A nanobody against a Collinsella helix-two turn-helix domain protein

The target is an integration host factor-like helix-two turn-helix domain-containing protein from Collinsella.

Target sequence: MSLPFASSTDASTSHTRGAPEMIPNRTTDQRRKSLDKAATVRKERAIIRKDLKIGLMTFEQMLKLADAGCQAAASMRVKQAIGSMPGYGFAKTQQLMRDLHIADGKRVKGLGVRQRAALLEVFGC

Starting nanobody (VHH), numbered sequentially along the chain: EVQLVESGGGLVQAGESLRLSCAASGSTDVEIRHGWYRQPPGKQREGVAAINYDGSTNYAESVKGRFAISKANAKNTVYLQMNSLRPEDTAVYYCKVLVMLKDYWGQGTQVTVSS

The predicted pose of the binder on its target:
Amino acid sequence: MSLPFASSTDASTSHTRGAPEMIPNRTTDQRRKSLDKAATVRKERAIIRKDLKIGLMTFEQMLKLADAGCQAAASMRVKQAIGSMPGYGFAKTQQLMRDLHIADGKRVKGLGVRQRAALLEVFGC
Amino acid sequence: EVQLVESGGGLVQAGESLRLSCAASGSTDVEIRHGWYRQPPGKQREGVAAINYDGSTNYAESVKGRFAISKANAKNTVYLQMNSLRPEDTAVYYCKVLVMLKDYWGQGTQVTVSS
């Protein structure tokens, strides 16, 4: 069968989560564990962003969570964290990133001492 | 494994008060932050109040001045005092605790506020 099966067998794969359920193997189990952990962190990060937006969490409190080992806070993109603060849309977030010389892909755990102090000046005072 | 049990929900009239309780058990790690969230009928879940490890508290703007969160450490219980209730406070209220990297949620308690 050298012709592609790309189209016609989709019905047999669409009713499951993709992997055979009845015969677990180490590759399938390892991938499931990794996906569960990543999904948990992603869900917690989304909650943090919503909490920042409505003032349920301050920027300083988010930094303290990151320092305490909360992966959701520590691994968050700084752009996403700033953009979650009240009054910060895309343009204002990008301007602050430029003003503080924060690289576009920077994560909270990667913030330098001066960058942290500047962000706390903007949001914490 | 943390287990959360909420109580104190019910039907009240506008202007009345309720106190929700969230008793936590089974935690062996530091509870970093406790929160109350609510899901109004047909709407997305939204944050209401939080109390942090250092005792500081935070509130959604819509409940500031009416709701108060507190924690009784000896009972490992978090409370949400809800005063001056309004029909728009009608929701299922969920307790949440953050322990290290994992959230734990209660099963929810219904609060209904009639006019």
């Amino acid at each position: 069968m050298s012709l592609p099966f790309a189209s016609s067998t989709d019905a047999s794969t669409s009713h499951t989560r993709g992997a055979p359920e009845m015969i677990p193997n180490r590759t399938t189990d390892q991938r499931r564990k990794s996906l569960d952990k990543a999904a948990t962190v992603r869900k917690e990060r989304a909650i943090i962003r919503k909490d920042l937006k409505i003032g349920l969490m301050t920027f300083e409190q988010m930094l303290k969570l990151a320092d305490a080992g909360c992966q959701a806070a520590a691994s968050m993109r700084v752009k996403q964290a700033i953009g979650s603060m009240p009054g910060y849309g895309f343009a204002k977030t990008q301007q602050l990133m430029r003003d503080l010389h924060i690289a576009d892909g920077k994560r909270v755990k990667g913030l330098g001492v001066r960058q942290r102090a500047a962000l706390l000046e903007v949001f914490g005072c | 494994e943390v287990q959360l049990v909420e109580s104190g929900g019910g039907l009240v009239q506008a202007g009345e008060s309720l106190r929700l309780s969230c008793a936590a058990s089974g935690s062996t790690d530091v509870e970093i932050r406790h929160g109350w969230y609510r899901q109004p009928p047909g709407k997305q879940r939204e944050g209401v109040a939080a109390i942090n490890y250092d005792g500081s508290t935070n509130y959604a703007e819509s409940v500031k001045g009416r709701f108060a969160i507190s924690k009784a450490n000896a009972k490992n219980t978090v409370y949400l005092q809800m005063n001056s209730l309004r029909p728009e406070d009608t929701a299922v209220y969920y307790c949440k605790v953050l322990v290290m990297l994992k959230d734990y949620w209660g099963q929810g308690t219904q609060v209904t506020v009639s006019s």

All structures here are computed models, and the changes in binding are estimates drawn from them that no experiment has tested.

Variant 1. A50I puts a larger, branched side chain in CDR2 of the starting nanobody, which has no reliable docked position and so no contacts to assign to A50. The variant is predicted to bind worse. Its placement is also uncertain, leaving no contacts to explain the loss. The starting design remains the running best.

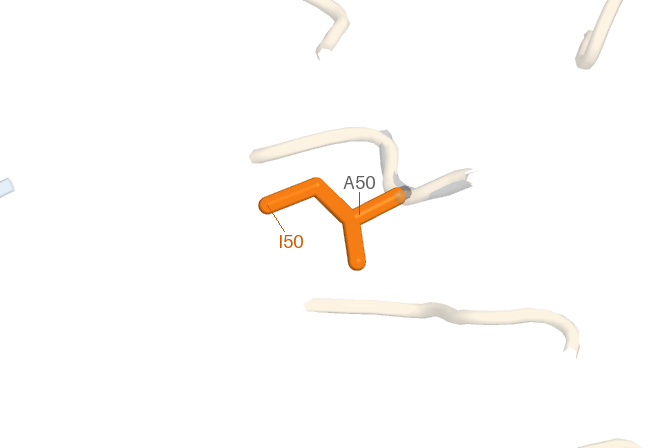
A50I, with the old binder laid onto the new pose and no target residue near enough to draw; close-ups show the old side chain in gray, the new one in orange and target residues in blue. Throughout, dashed lines are the polar contacts of just the one model drawn; the text goes by what most predictions agree on, which may be fewer bonds.

Variant 2. Y53F removes the hydroxyl from a CDR2 tyrosine whose partners are likewise unknown. Predicted binding is improved, and Y53F becomes the running best. The nanobody now has a defined pose, yet F53 makes no consistent contact with the target, so its own interactions do not account for the gain.

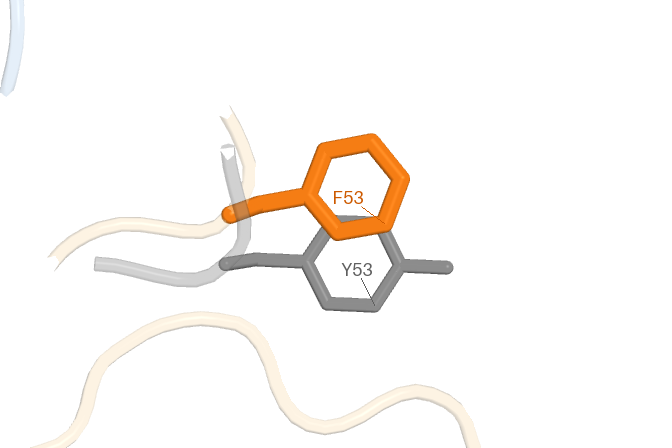
Y53F, with no target residue close enough to be drawn.

Variant 3. N52Y replaces a CDR2 asparagine that only grazes target Q61. It ranks lower than the running best, and the model no longer settles on a pose. The original contact is too slight to explain this, though an aromatic ring may need more room than the position offers.

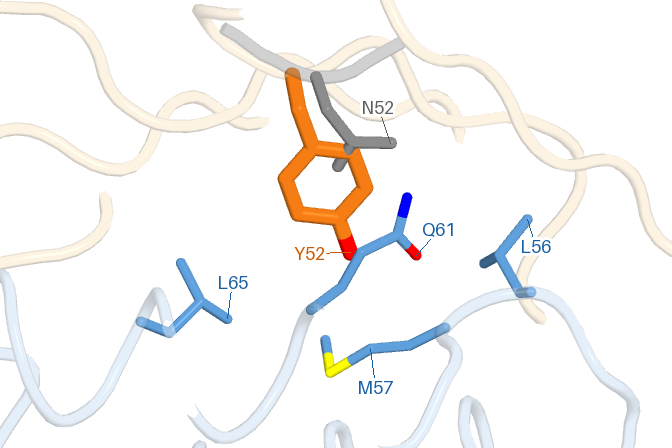
N52Y with target L56, M57, Q61 and L65.

Variant 4. N58F changes a CDR2 residue that rests against target L56 and hydrogen-bonds to target Q61. This variant comes out far behind in the prediction and cannot be placed reliably. Phenylalanine might seem a good partner for leucine, but its rigid ring probably crowds this part of the interface.

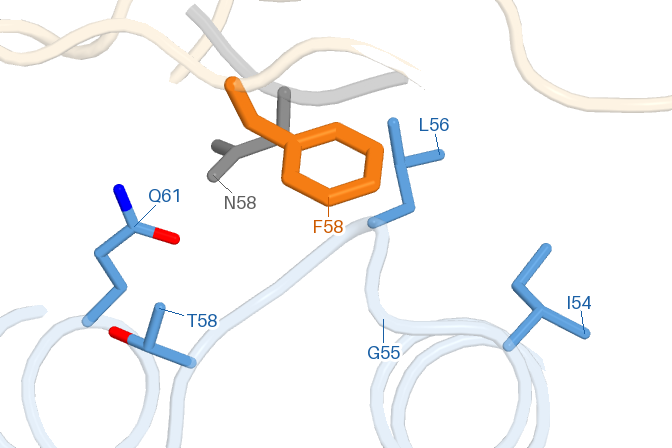
N58F with target I54, G55, L56, T58 and Q61.

Variant 5. R33Y alters CDR1, where the arginine donates a hydrogen bond to the backbone of target L56 and lies against target M57. Predicted binding is greatly reduced, and the docking becomes uncertain. A stiff tyrosine ring likely cannot follow the path by which the flexible arginine reaches the backbone of this target loop.

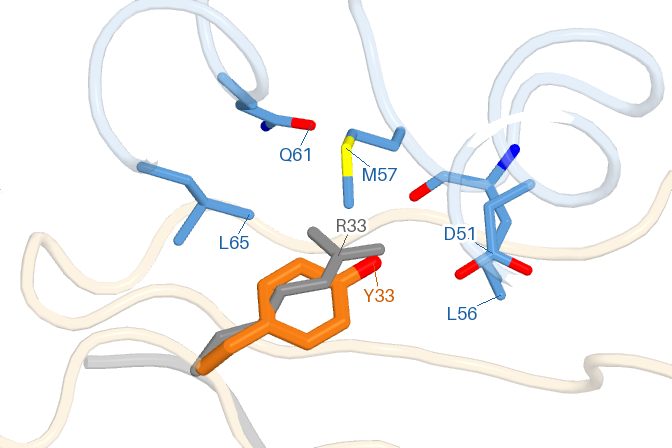
R33Y laid onto the earlier design's pose, with target D51, L56, M57, Q61 and L65.

Variant 6. K96Y replaces a CDR3 lysine that makes only glancing contact with target I47. The variant is inferior by the score and has no dependable pose. Target E44 and D51 lie nearby, so removing a positive charge may weaken the attraction to this acidic stretch of helix.

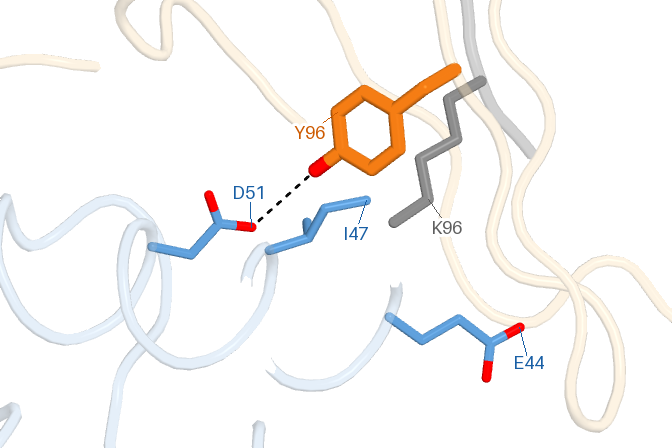
K96Y with target E44, I47 and D51.

Variant 7. R33L puts a hydrophobic side chain in place of the arginine that touches target M57 and bonds to the target L56 backbone. It is predicted to bind worse, with no well-defined placement. Leucine could suit a methionine neighbor, but its side chain has no hydrogen-bond donor, which is a plausible source of the loss.

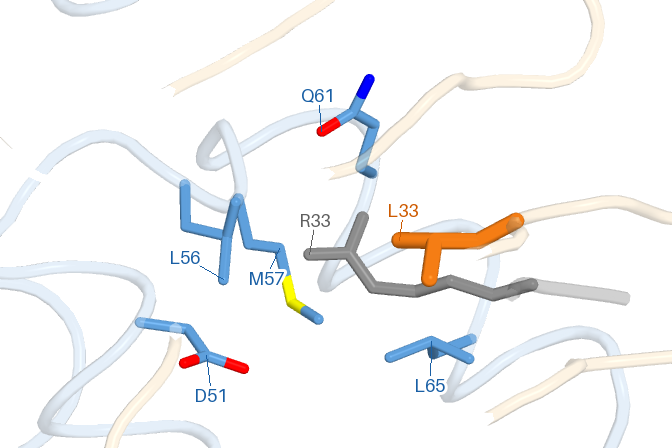
R33L with target D51, L56, M57, Q61 and L65.

Variant 8. A50L enlarges the CDR2 alanine, which in the running best sits against target L56. The variant ranks much lower, and its position on the target is unresolved. The alanine methyl probably fills the available space already, so extra hydrophobic bulk would hold the two surfaces apart.

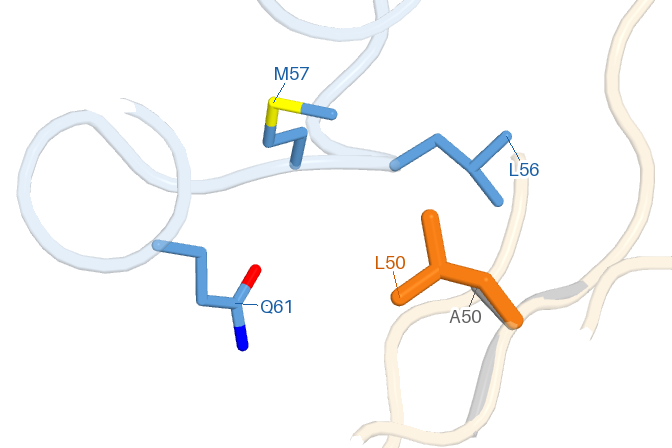
A50L laid onto the earlier design's pose, with target L56, M57 and Q61.

Variant 9. A50W places the largest aromatic side chain at the same contact with target L56. The prediction puts it far behind, again without a trustworthy pose. Isoleucine, leucine and tryptophan all lose to alanine here, which suggests a tight limit on size.

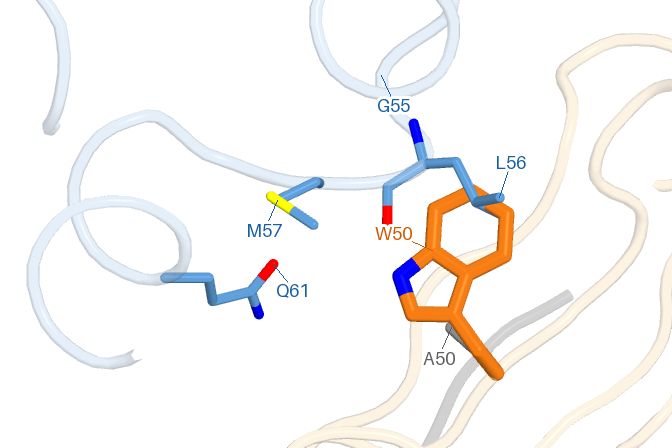
A50W laid onto the earlier design's pose, with target G55, L56, M57 and Q61.

Variant 10. R33K keeps the positive charge at the residue that meets target M57 and the target L56 backbone. Predicted binding is sharply reduced, and no clear docking emerges. Charge alone appears insufficient: lysine is shorter than arginine and lacks the flat guanidinium group that can donate hydrogen bonds in several directions.

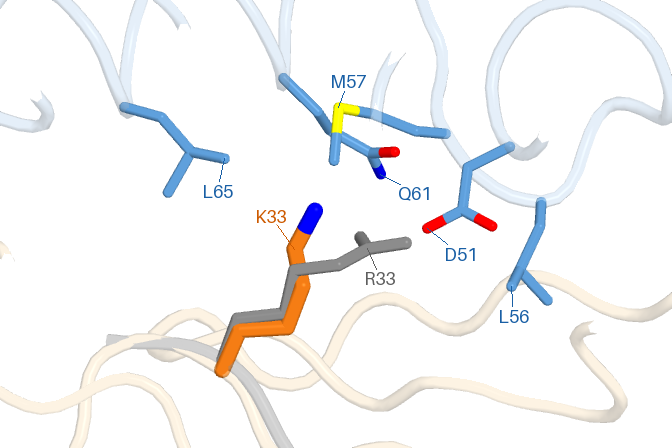
R33K laid onto the earlier design's pose, with target D51, L56, M57, Q61 and L65.

Variant 11. R33M swaps the same arginine, in contact with target L56 and M57, for a flexible, uncharged chain. It comes out behind in the prediction, and its pose is uncertain. Methionine and leucine cost less than tyrosine or lysine, perhaps because they can retain some nonpolar contact, but neither can supply the hydrogen bond.

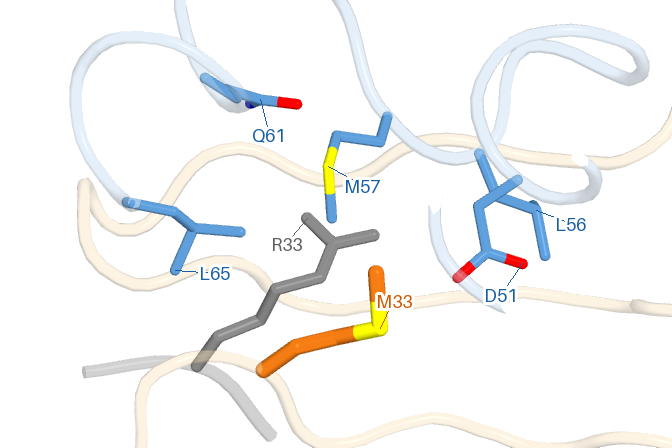
R33M with target D51, L56, M57, Q61 and L65.

Variant 12. D103G removes a CDR3 aspartate that lies against target E44, with the two negative charges close together. The variant is predicted to bind much better, and Y53F/D103G becomes the running best. G103 only brushes target E44, while binder R33 gains contact with target L65 and binder M100 with target G69. Relief of charge repulsion is the likely reason, and the flexibility of glycine may also help CDR3 settle.

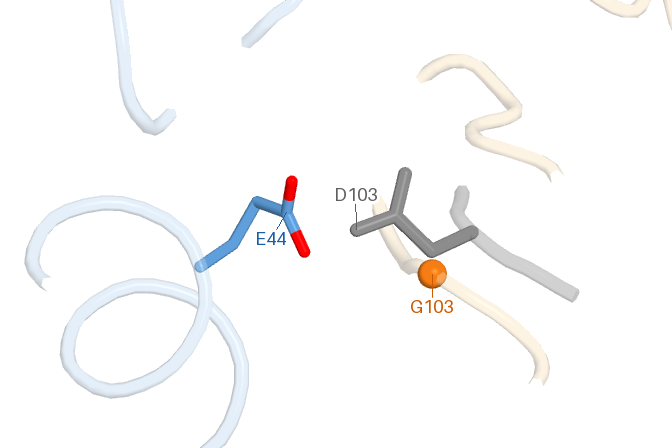
D103G with target E44.

Variant 13. D54K reverses the charge of a CDR2 aspartate that forms a salt bridge with target K64. It is far inferior by the score and loses its defined pose. Two lysines would now face each other, probably turning an attraction into a repulsion. Together with variant 12, this suggests that the effect of an acidic residue depends on the charge directly opposite it.

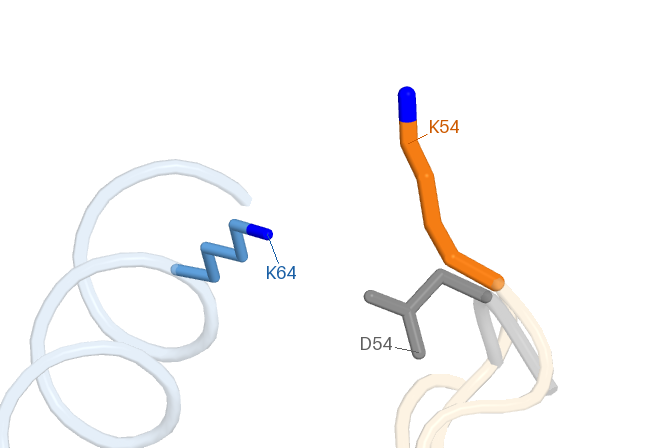
D54K with target K64.

Variant 14. R33L is tested again, now on Y53F/D103G, where the arginine forms a salt bridge with target D51, bonds to the target L56 backbone and contacts target M57 and L65. It ranks far lower and cannot be docked with any certainty. The drop exceeds that in variant 7, plausibly because the arginine contributes more in this design and leucine can replace none of its polar interactions.

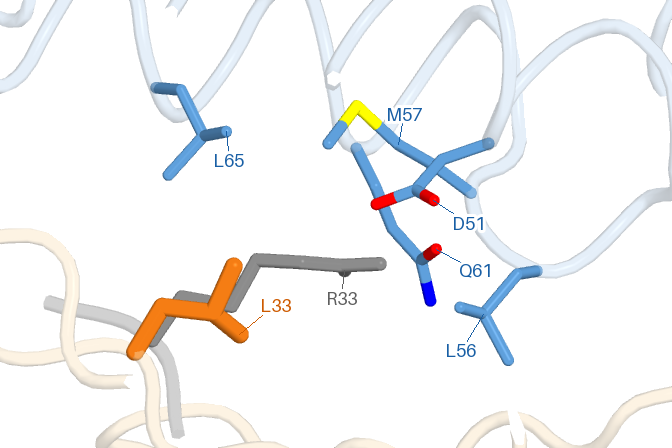
R33L laid onto the earlier design's pose, with target D51, L56, M57, Q61 and L65.

Variant 15. L98H puts a polar ring in CDR3, where the leucine lies against target E44. Predicted binding is reduced, although the pose stays well defined. H98 contacts target L65 instead. Binder I32 gains contact with target A68, and new hydrogen bonds link binder R33 to target Q61 and binder Q44 to target K50. However, R33 loses its salt bridge with target D51, binder A50 leaves target L56, and binder S56 no longer bonds to target Q61. The nanobody seems to shift, giving up interactions worth more than those it gains.

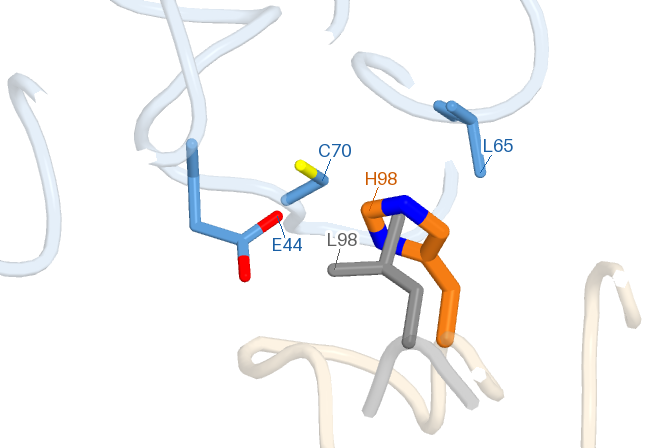
L98H with target E44, L65 and C70.

Variant 16. R33K returns on the current running best, replacing the arginine that engages target D51, L56, M57 and L65. The variant is predicted to bind much worse, and its placement is unreliable. Lysine could in principle pair with target D51, but it probably cannot reach that carboxylate and the target L56 backbone at once.

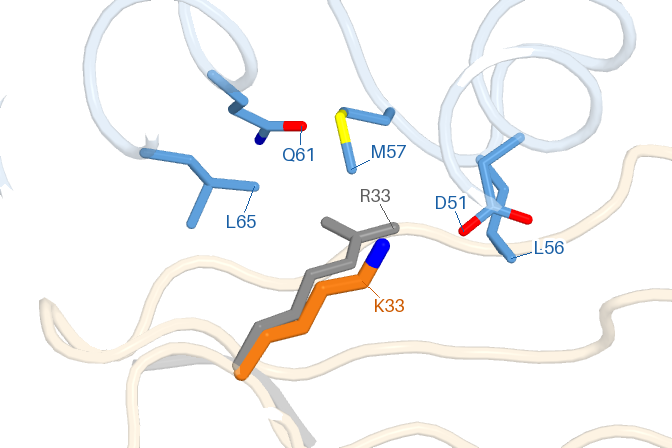
R33K laid onto the earlier design's pose, with target D51, L56, M57, Q61 and L65.

Variant 17. R33S trades the same arginine, with its salt bridge, backbone hydrogen bond and nonpolar contacts, for a small polar residue. It falls far behind in the prediction, with no settled pose. Serine is likely too short to reach these partners, so excess bulk cannot be the general explanation for the losses at this position.

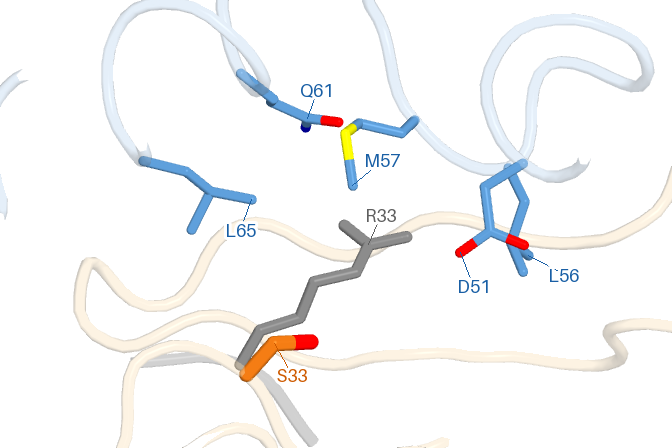
R33S laid onto the earlier design's pose, with target D51, L56, M57, Q61 and L65.

Variant 18. N58G removes the CDR2 side chain that contacts target L56 and hydrogen-bonds to target Q61. The variant is superior by the score, making Y53F/N58G/D103G the running best. G58 has only a faint contact with target L56, but binder I32 now meets target C70, and binder F53 lies against target K64 and L65. With glycine ahead of asparagine and phenylalanine far behind, a smaller residue probably lets the nanobody seat more closely, outweighing the lost hydrogen bond.

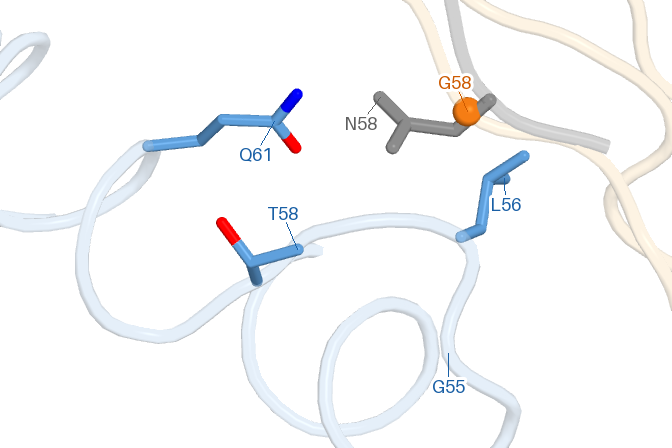
N58G with target G55, L56, T58 and Q61.

The best design overall is Y53F/N58G/D103G, which is predicted to bind far better than the starting nanobody and has a confidently modeled interface.

Final sequence: EVQLVESGGGLVQAGESLRLSCAASGSTDVEIRHGWYRQPPGKQREGVAAINFDGSTGYAESVKGRFAISKANAKNTVYLQMNSLRPEDTAVYYCKVLVMLKGYWGQGTQVTVSS

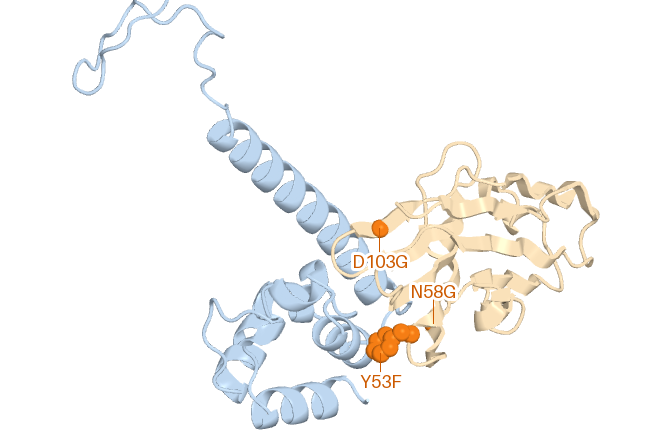
The whole final complex, with the target in pale blue, the binder in pale orange and the side chains that differ from the start as orange spheres.

The predictions favor arginine at binder position 33, where it combines a salt bridge to target D51, a hydrogen bond to the target L56 backbone and contact with target M57 and L65. Every replacement tried ranks lower, including lysine. Framework Y37 of the binder, which is never varied, supports the same region by hydrogen-bonding to target D51 and lying against target I47 and L56.

In CDR2, the models prefer small residues facing target L56, with alanine at binder position 50 and glycine at 58. Phenylalanine at 53 ends up against target K64, L65 and A68, and aspartate at 54 pairs with target K64. Binder S56 and the backbone of binder T57 supply hydrogen bonds to target Q61.

Around target E44, the predictions favor a positive charge nearby and no competing acid. In the final model binder K96 forms a salt bridge with it, binder L98 rests against it, and the backbone of binder G103 hydrogen-bonds to it. The other contacts are not tested by substitution: binder I32 meets target L65 and C70, and binder M100, L101 and K102 cover target K37, T40, G69 and Q71, with a backbone-to-backbone hydrogen bond from M100 to Q71.

The predictions argue against added bulk at binder positions 50, 52 and 58, tyrosine at 96, histidine at 98, any of the tested substitutes for R33, and a like charge opposite target E44 or K64.